A leucine at the very end of the target chain offers a binder an exposed hydrophobic side chain, next to a surface built mostly of β-strands. The target is large ribosomal subunit protein bL9 from Rubrobacter xylanophilus, and the binder is a helical minibinder of 83 residues.

Target sequence: MQVILTQDVEKVGRRGDIVDVSRGYVRNYLVPRGLAEVATPAKLEEARRRMEEAAERERRLAERAEEIAETLNKSVITIEARTGEDERLFGSVTAANIAEAIEKARGIHLDRRKIRLEEPIRSLGTHQVPVQVHGEIEASVKVIVVPKL

Starting binder: SLRELAEELIAVFEEAMEEALAKGDEDAIEFKRKMLIFMIKGIRKGKKMAKRRFRKGIKRIKKKGMPKKFQRKVKRLYRKYLS

Predicted complex (target, then binder):
């Protein structure tokens, strides 16, 4: 009986492999545990279609992410912050503040967790902020922190 | 108003810094960043200090050899809000 593995199965195969195994093994072990599905012609066609659709979605996401990264790499984003007479902030500029500023300035929505800020910004000036846009696609945004009026 | 001045100054400097970034001119970006903060601190202190710092800033921008277009935009803000 041919089945498509939906997860890696030791000594049987890897996820996505089509393997020939006993009907009892399929019925009593693989399928109940969500490790495989029967490789009928209809299921093979459905699996192929799902893979194609997923690949196309990822391609579109990557294309949009590359456009966003190009925009961010060219952008200078200004954030106003409270400070006294020196260049030290009374508070800080966080990843959430940077995400909000980017959305205001460019209409680009970024999850604050994608903004790779090791520590909140506590001083005026120029800060180069790495951003993970999507998957392996990254950008670096130049953030300028200026005194608030 | 001085708030409007600050907003326009930031926009002028952002545009200029993006142009410098496209050229990879990090010295120009750093100069502009320092100048922007200097001038905003002047605006924060009031019109008198803003006038003084803008006049000084315009001189330093000219001496540094910044693009004429940028110089004109900064001078226009001085005339509009501070003269």

That leucine is Leu149, and both of the binder's first two helices touch it. Helix 1 also runs along the target strand carrying Val76 and Thr78, while helix 2 covers the target's Val146, Pro147 and neighbouring loops. All structures and changes in binding described here come from computation, not measurement. Each round edits the baseline, meaning the best design so far.

Round 1 makes the edit E14M in helix 1. The binder's Glu14 rests against the target's Val76 and Thr78, hydrogen-bonding to both the backbone and side chain of Thr78. The edit is predicted to impair binding severely, and the variant cannot be placed reliably on the target. Methionine has similar reach but lacks the polar tip, so the lost hydrogen bonds are the likely cause.

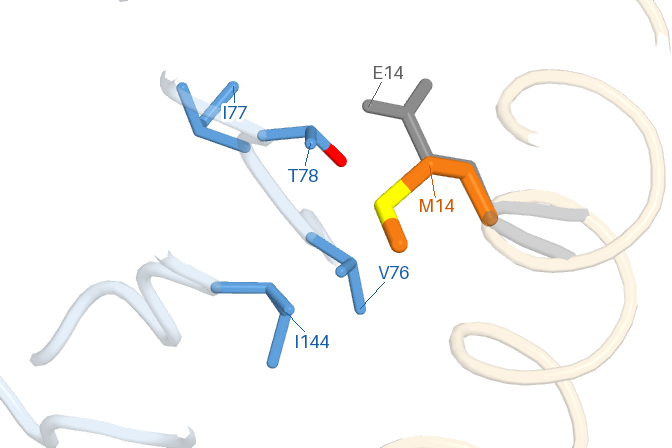
E14M overlaid on the baseline pose, with the old side chain gray, the new one orange, and the target's Val76, Ile77, Thr78 and Ile144 blue. The close-ups each come from a single predicted structure, whose polar contacts are dashed; only those that persist from model to model count as bonds in the text.

Round 2 moves one turn along the helix to M17N, where the methionine lies against the target's Val76 and Ile144. This is predicted to impair binding. Asn17 keeps Val76 but loses Ile144, and the binder's Leu21 now also touches Val76. A short polar side chain probably cannot bridge these hydrophobic residues.

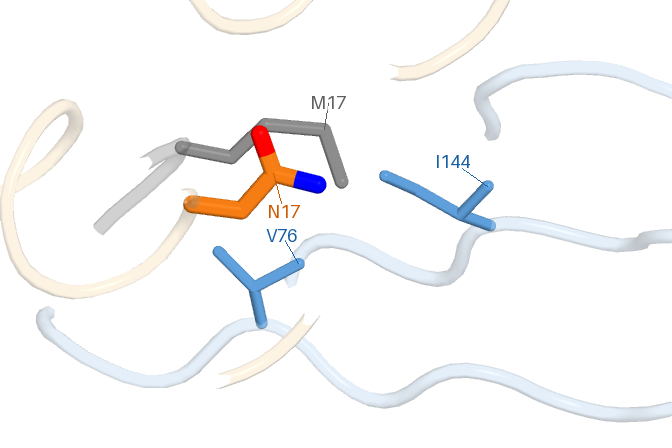
M17N beside the target's Val76 and Ile144.

In round 3 the edit is E18D, also in helix 1. Glu18 contacts the target's Ser75 and Val76, hydrogen-bonds to the Val76 backbone and forms a salt bridge with Arg106. Binding is predicted to be greatly impaired, and no dependable pose emerges. Aspartate keeps the charge but is one methylene shorter, which suggests that reach matters here.

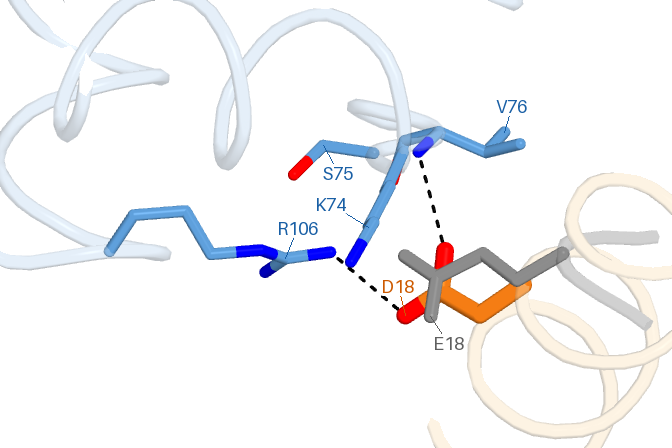
E18D with the target's Lys74, Ser75, Val76 and Arg106.

Round 4 tries K45R in helix 2, where the lysine forms a salt bridge with the target's Glu85. Predicted binding is essentially unchanged, so the starting design remains the baseline. Arg45 makes no lasting contact, implying that the bridge contributes little.

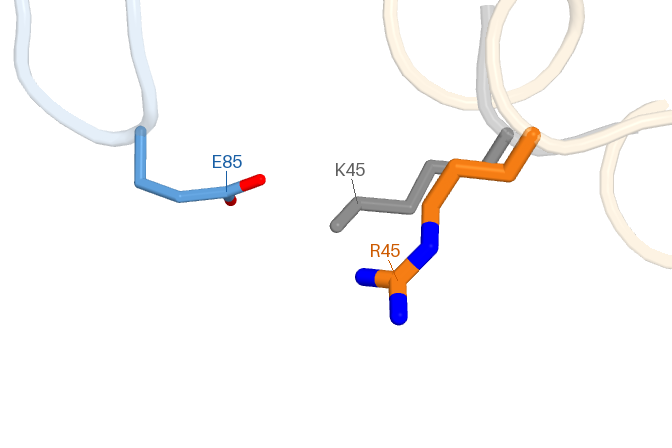
K45R near the target's Glu85.

Round 5 combines I10Y in helix 1 with R44L in helix 2. Ile10 touches the target's Thr78, while Arg44 lies against Thr83, Pro147 and Leu149 and hydrogen-bonds to the backbones of Thr83 and Lys148. Together the edits are predicted to impair binding. Tyr10 adds contact with the target's Val146 and a hydrogen bond to Glu80, whereas Leu44 keeps only Pro147 and Leu149. Losing the backbone bonds may outweigh the gains, but other helix 2 contacts shift too, and neither edit can be blamed alone.

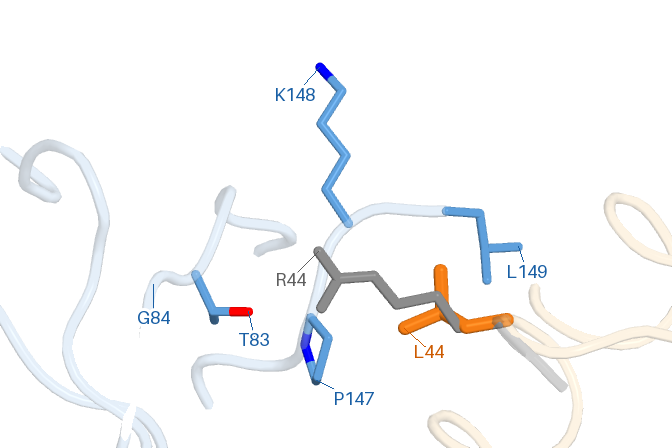
R44L among the target's Thr83, Pro147, Lys148 and Leu149.

Round 6 brings E7K, at a helix 1 position with no stable target contact. The charge reversal is predicted to improve binding, and this design becomes the baseline. Lys7 makes no stable contact either, and the salt bridges from the binder's Arg3 and Lys45 to the target's Glu80 and Glu85 disappear. The contacts do not explain the gain.

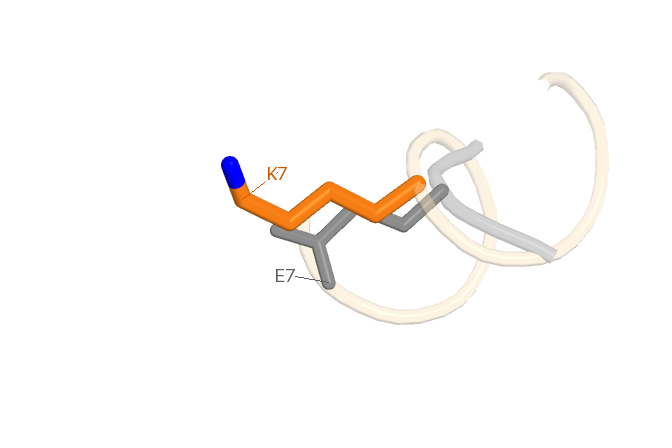
E7K, with no target residue close enough to draw.

Round 7 pairs A6V in helix 1 with R55K in helix 3. Ala6 touches the target's Leu149, while Arg55 has no persistent partner on the target. The pair is predicted to improve binding, and both edits are carried forward. Val6 still meets Leu149, and Lys55 stays out of the interface. Valine may fit more snugly against the leucine, but the two effects cannot be separated.

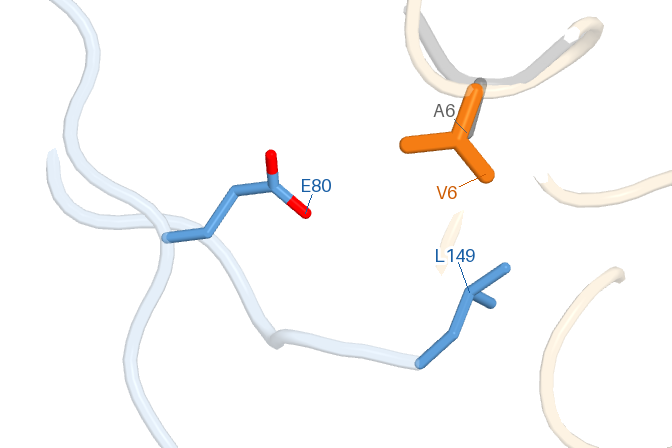
A6V beside the target's Glu80 and Leu149.

Round 8 makes E14A in helix 1 and E30N in helix 2. Glu14 hydrogen-bonds to the target's Thr78, and Glu30 only grazes Thr126. These edits are predicted to impair binding sharply, leaving no trustworthy model of the complex. Alanine cannot make the side-chain bonds to Thr78, an explanation consistent with round 1, although E30N may contribute.

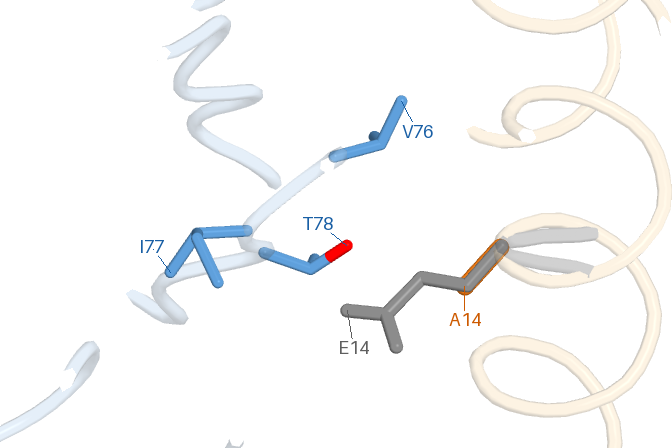
E14A overlaid on the baseline pose, with the target's Val76, Ile77 and Thr78.

In round 9, R33A shortens a helix 2 residue that leans on the target's Gly125 and Ile144. Binding is predicted to improve, and the edit joins the baseline. Ala33 retains Ile144, and the binder's Glu30 gains a hydrogen bond to the target's Thr126. Removing a long, charged side chain plausibly lets this part of the helix settle against the target.

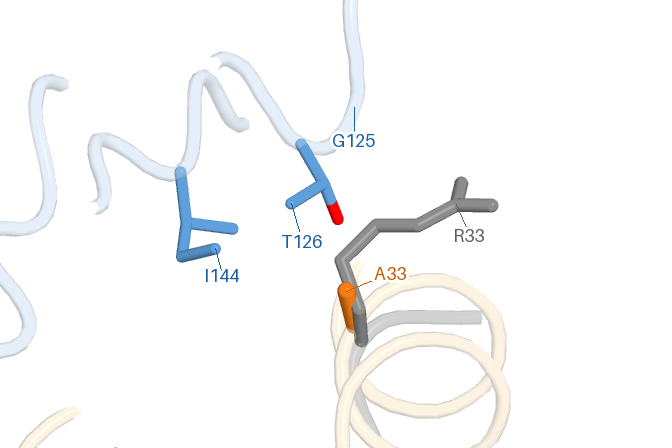
R33A facing the target's Gly125, Thr126 and Ile144.

Round 10 tests L36H in helix 2, where the leucine sits on the target's Val146. The substitution is predicted to impair binding greatly. The binder adopts a different pose, with His36 against the target's Pro147 and Leu149. A polar ring is probably a poor match for the hydrophobic spot that leucine fills.

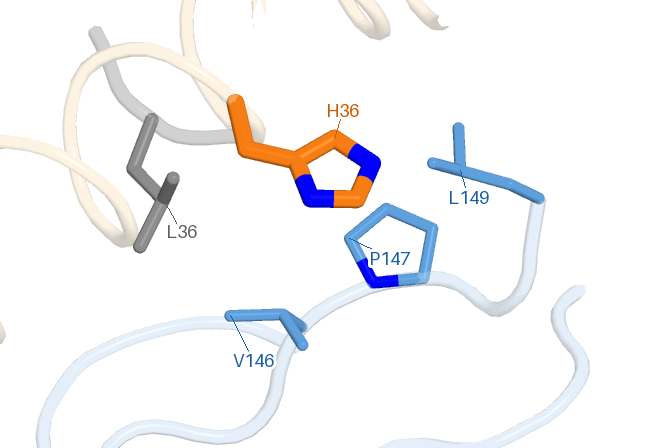
L36H with the target's Val146, Pro147 and Leu149.

Round 11 applies R3L near the start of helix 1, where the arginine touches the target's Leu149. Little change in binding is predicted, and the baseline keeps Arg3. Leu3 makes the same contact, so the carbon portion of either side chain seems sufficient.

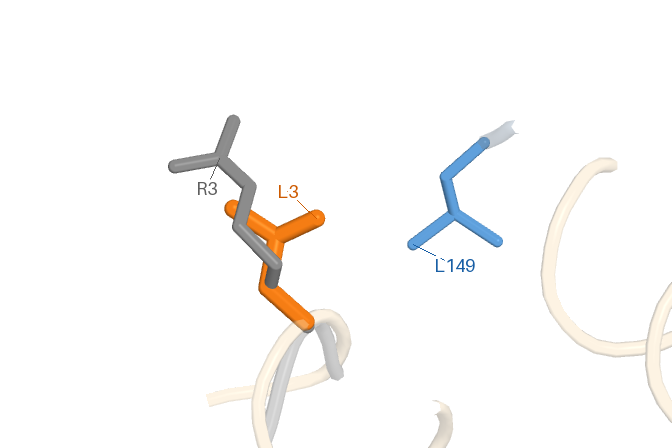
R3L next to the target's Leu149.

Round 12 puts two aromatic residues into helix 2 through L36W and I43F. Leu36 contacts the target's Val146, and Ile43 its Leu149. The combination is predicted to impair binding severely. Trp36 reaches the target's Thr78, Ile144 and Val146, and Phe43 stays on Leu149, but the binder's Ala33, Ile37 and Lys41 lose Ile144, Val146 and Pro147, respectively. Despite some new loop contacts, the added bulk may prop the helix away from the strand. Either edit could be responsible.

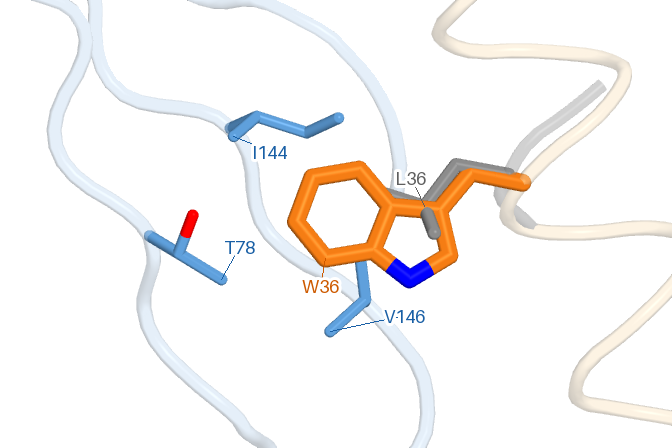
L36W against the target's Thr78, Ile144 and Val146.

In round 13, I37V trims a helix 2 side chain that touches the target's Leu124, Val146 and Pro147. Binding is predicted to stay about the same, and the edit is not kept. Val37 loses only Leu124, which suggests that this contact is dispensable.

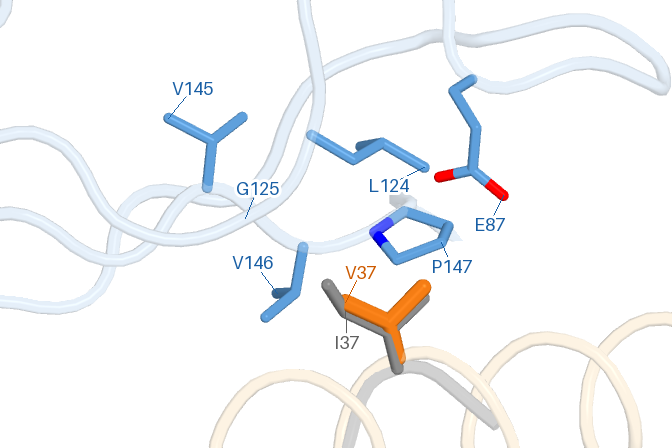
I37V with nearby target residues, including Leu124, Val146 and Pro147.

Round 14 returns to the binder leucine that covers the target's Val146, this time with L36Q. The edit is predicted to impair binding. The pose changes, and Gln36 touches the target's Val146, Pro147 and Leu149 while hydrogen-bonding to the Pro147 backbone. Extra contacts need not mean a better fit: the variants at position 36 point to a preference for a nonpolar side chain of moderate size.

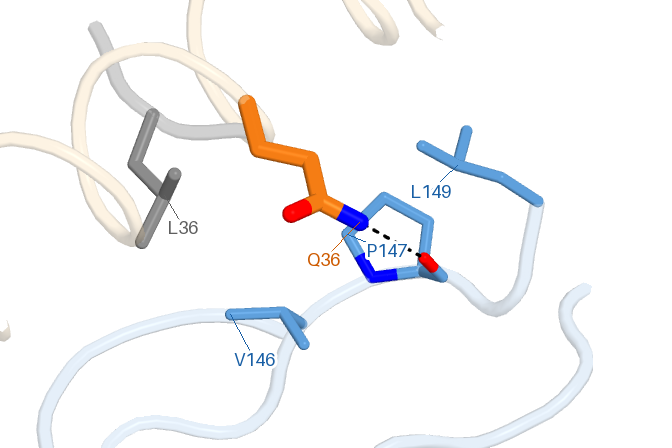
L36Q beside the target's Val146, Pro147 and Leu149.

Round 15 makes A33T in helix 2, where the alanine touches the target's Ile144. Predicted binding hardly moves, so Ala33 stays. Thr33 adds contact with the target's Gly125 and a hydrogen bond to Thr126. Compactness appears to matter more here than polarity.

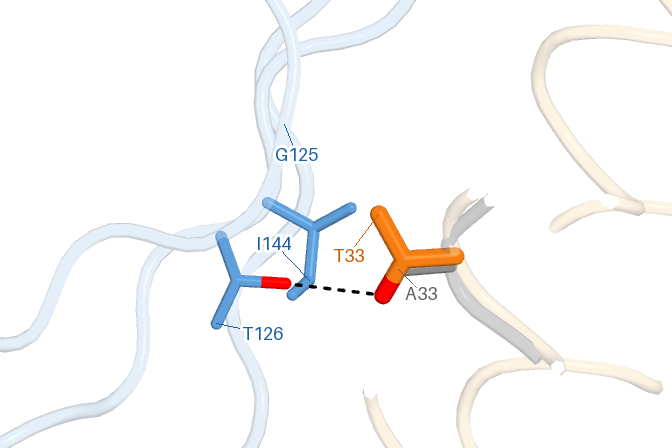
A33T facing the target's Gly125, Thr126 and Ile144.

Round 16 tries E14Q at the helix 1 glutamate that hydrogen-bonds to the target's Thr78. The edit is predicted to leave binding much as it is, and the baseline stands. Gln14 preserves the bonds to Thr78 and adds one to the target's Val76 backbone. Set beside methionine and alanine, this suggests that the position needs hydrogen bonding more than negative charge.

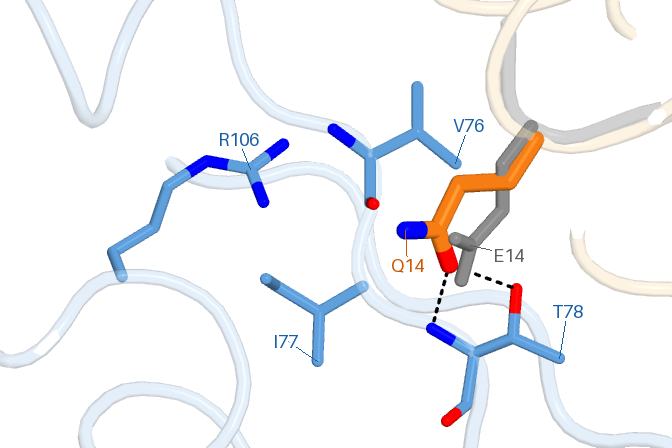
E14Q with the target's Val76, Ile77, Thr78 and Arg106.

The best design overall is the baseline from round 9. It carries A6V, E7K, R33A and R55K, which together are predicted to improve binding greatly over the start.

Final binder: SLRELVKELIAVFEEAMEEALAKGDEDAIEFKAKMLIFMIKGIRKGKKMAKRRFKKGIKRIKKKGMPKKFQRKVKRLYRKYLS

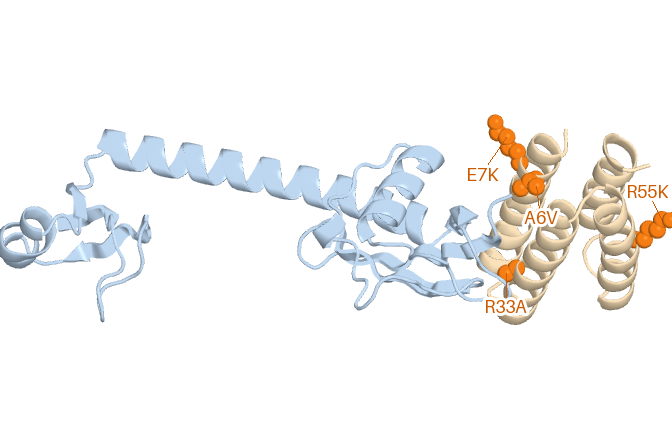
The final complex, with the target pale blue, the binder pale orange and the side chains that differ from the start as orange spheres.

Against this target, the predictions favor a binder that combines hydrogen bonds along a strand with closely fitted hydrophobic packing. On helix 1, they favor glutamate or glutamine at position 14 for the target's Thr78, glutamate at 18 to reach the Val76 backbone and Arg106, and a long nonpolar residue such as methionine at 17 to span Val76 and Ile144.

On helix 2, they favor a small residue at position 33, leucine at 36 over the target's Val146, and isoleucine or valine at 37. Around the target's Leu149, binder position 3 accepts arginine or leucine, while the case for Val6, Ile43 and Arg44 rests only on paired edits. Lysine is preferred to glutamate at position 7, though it has no lasting target contact. The predictions argue against removing the polar tip at 14, shortening the side chains at 17 or 18, and placing polar or, less certainly, bulky residues at 36.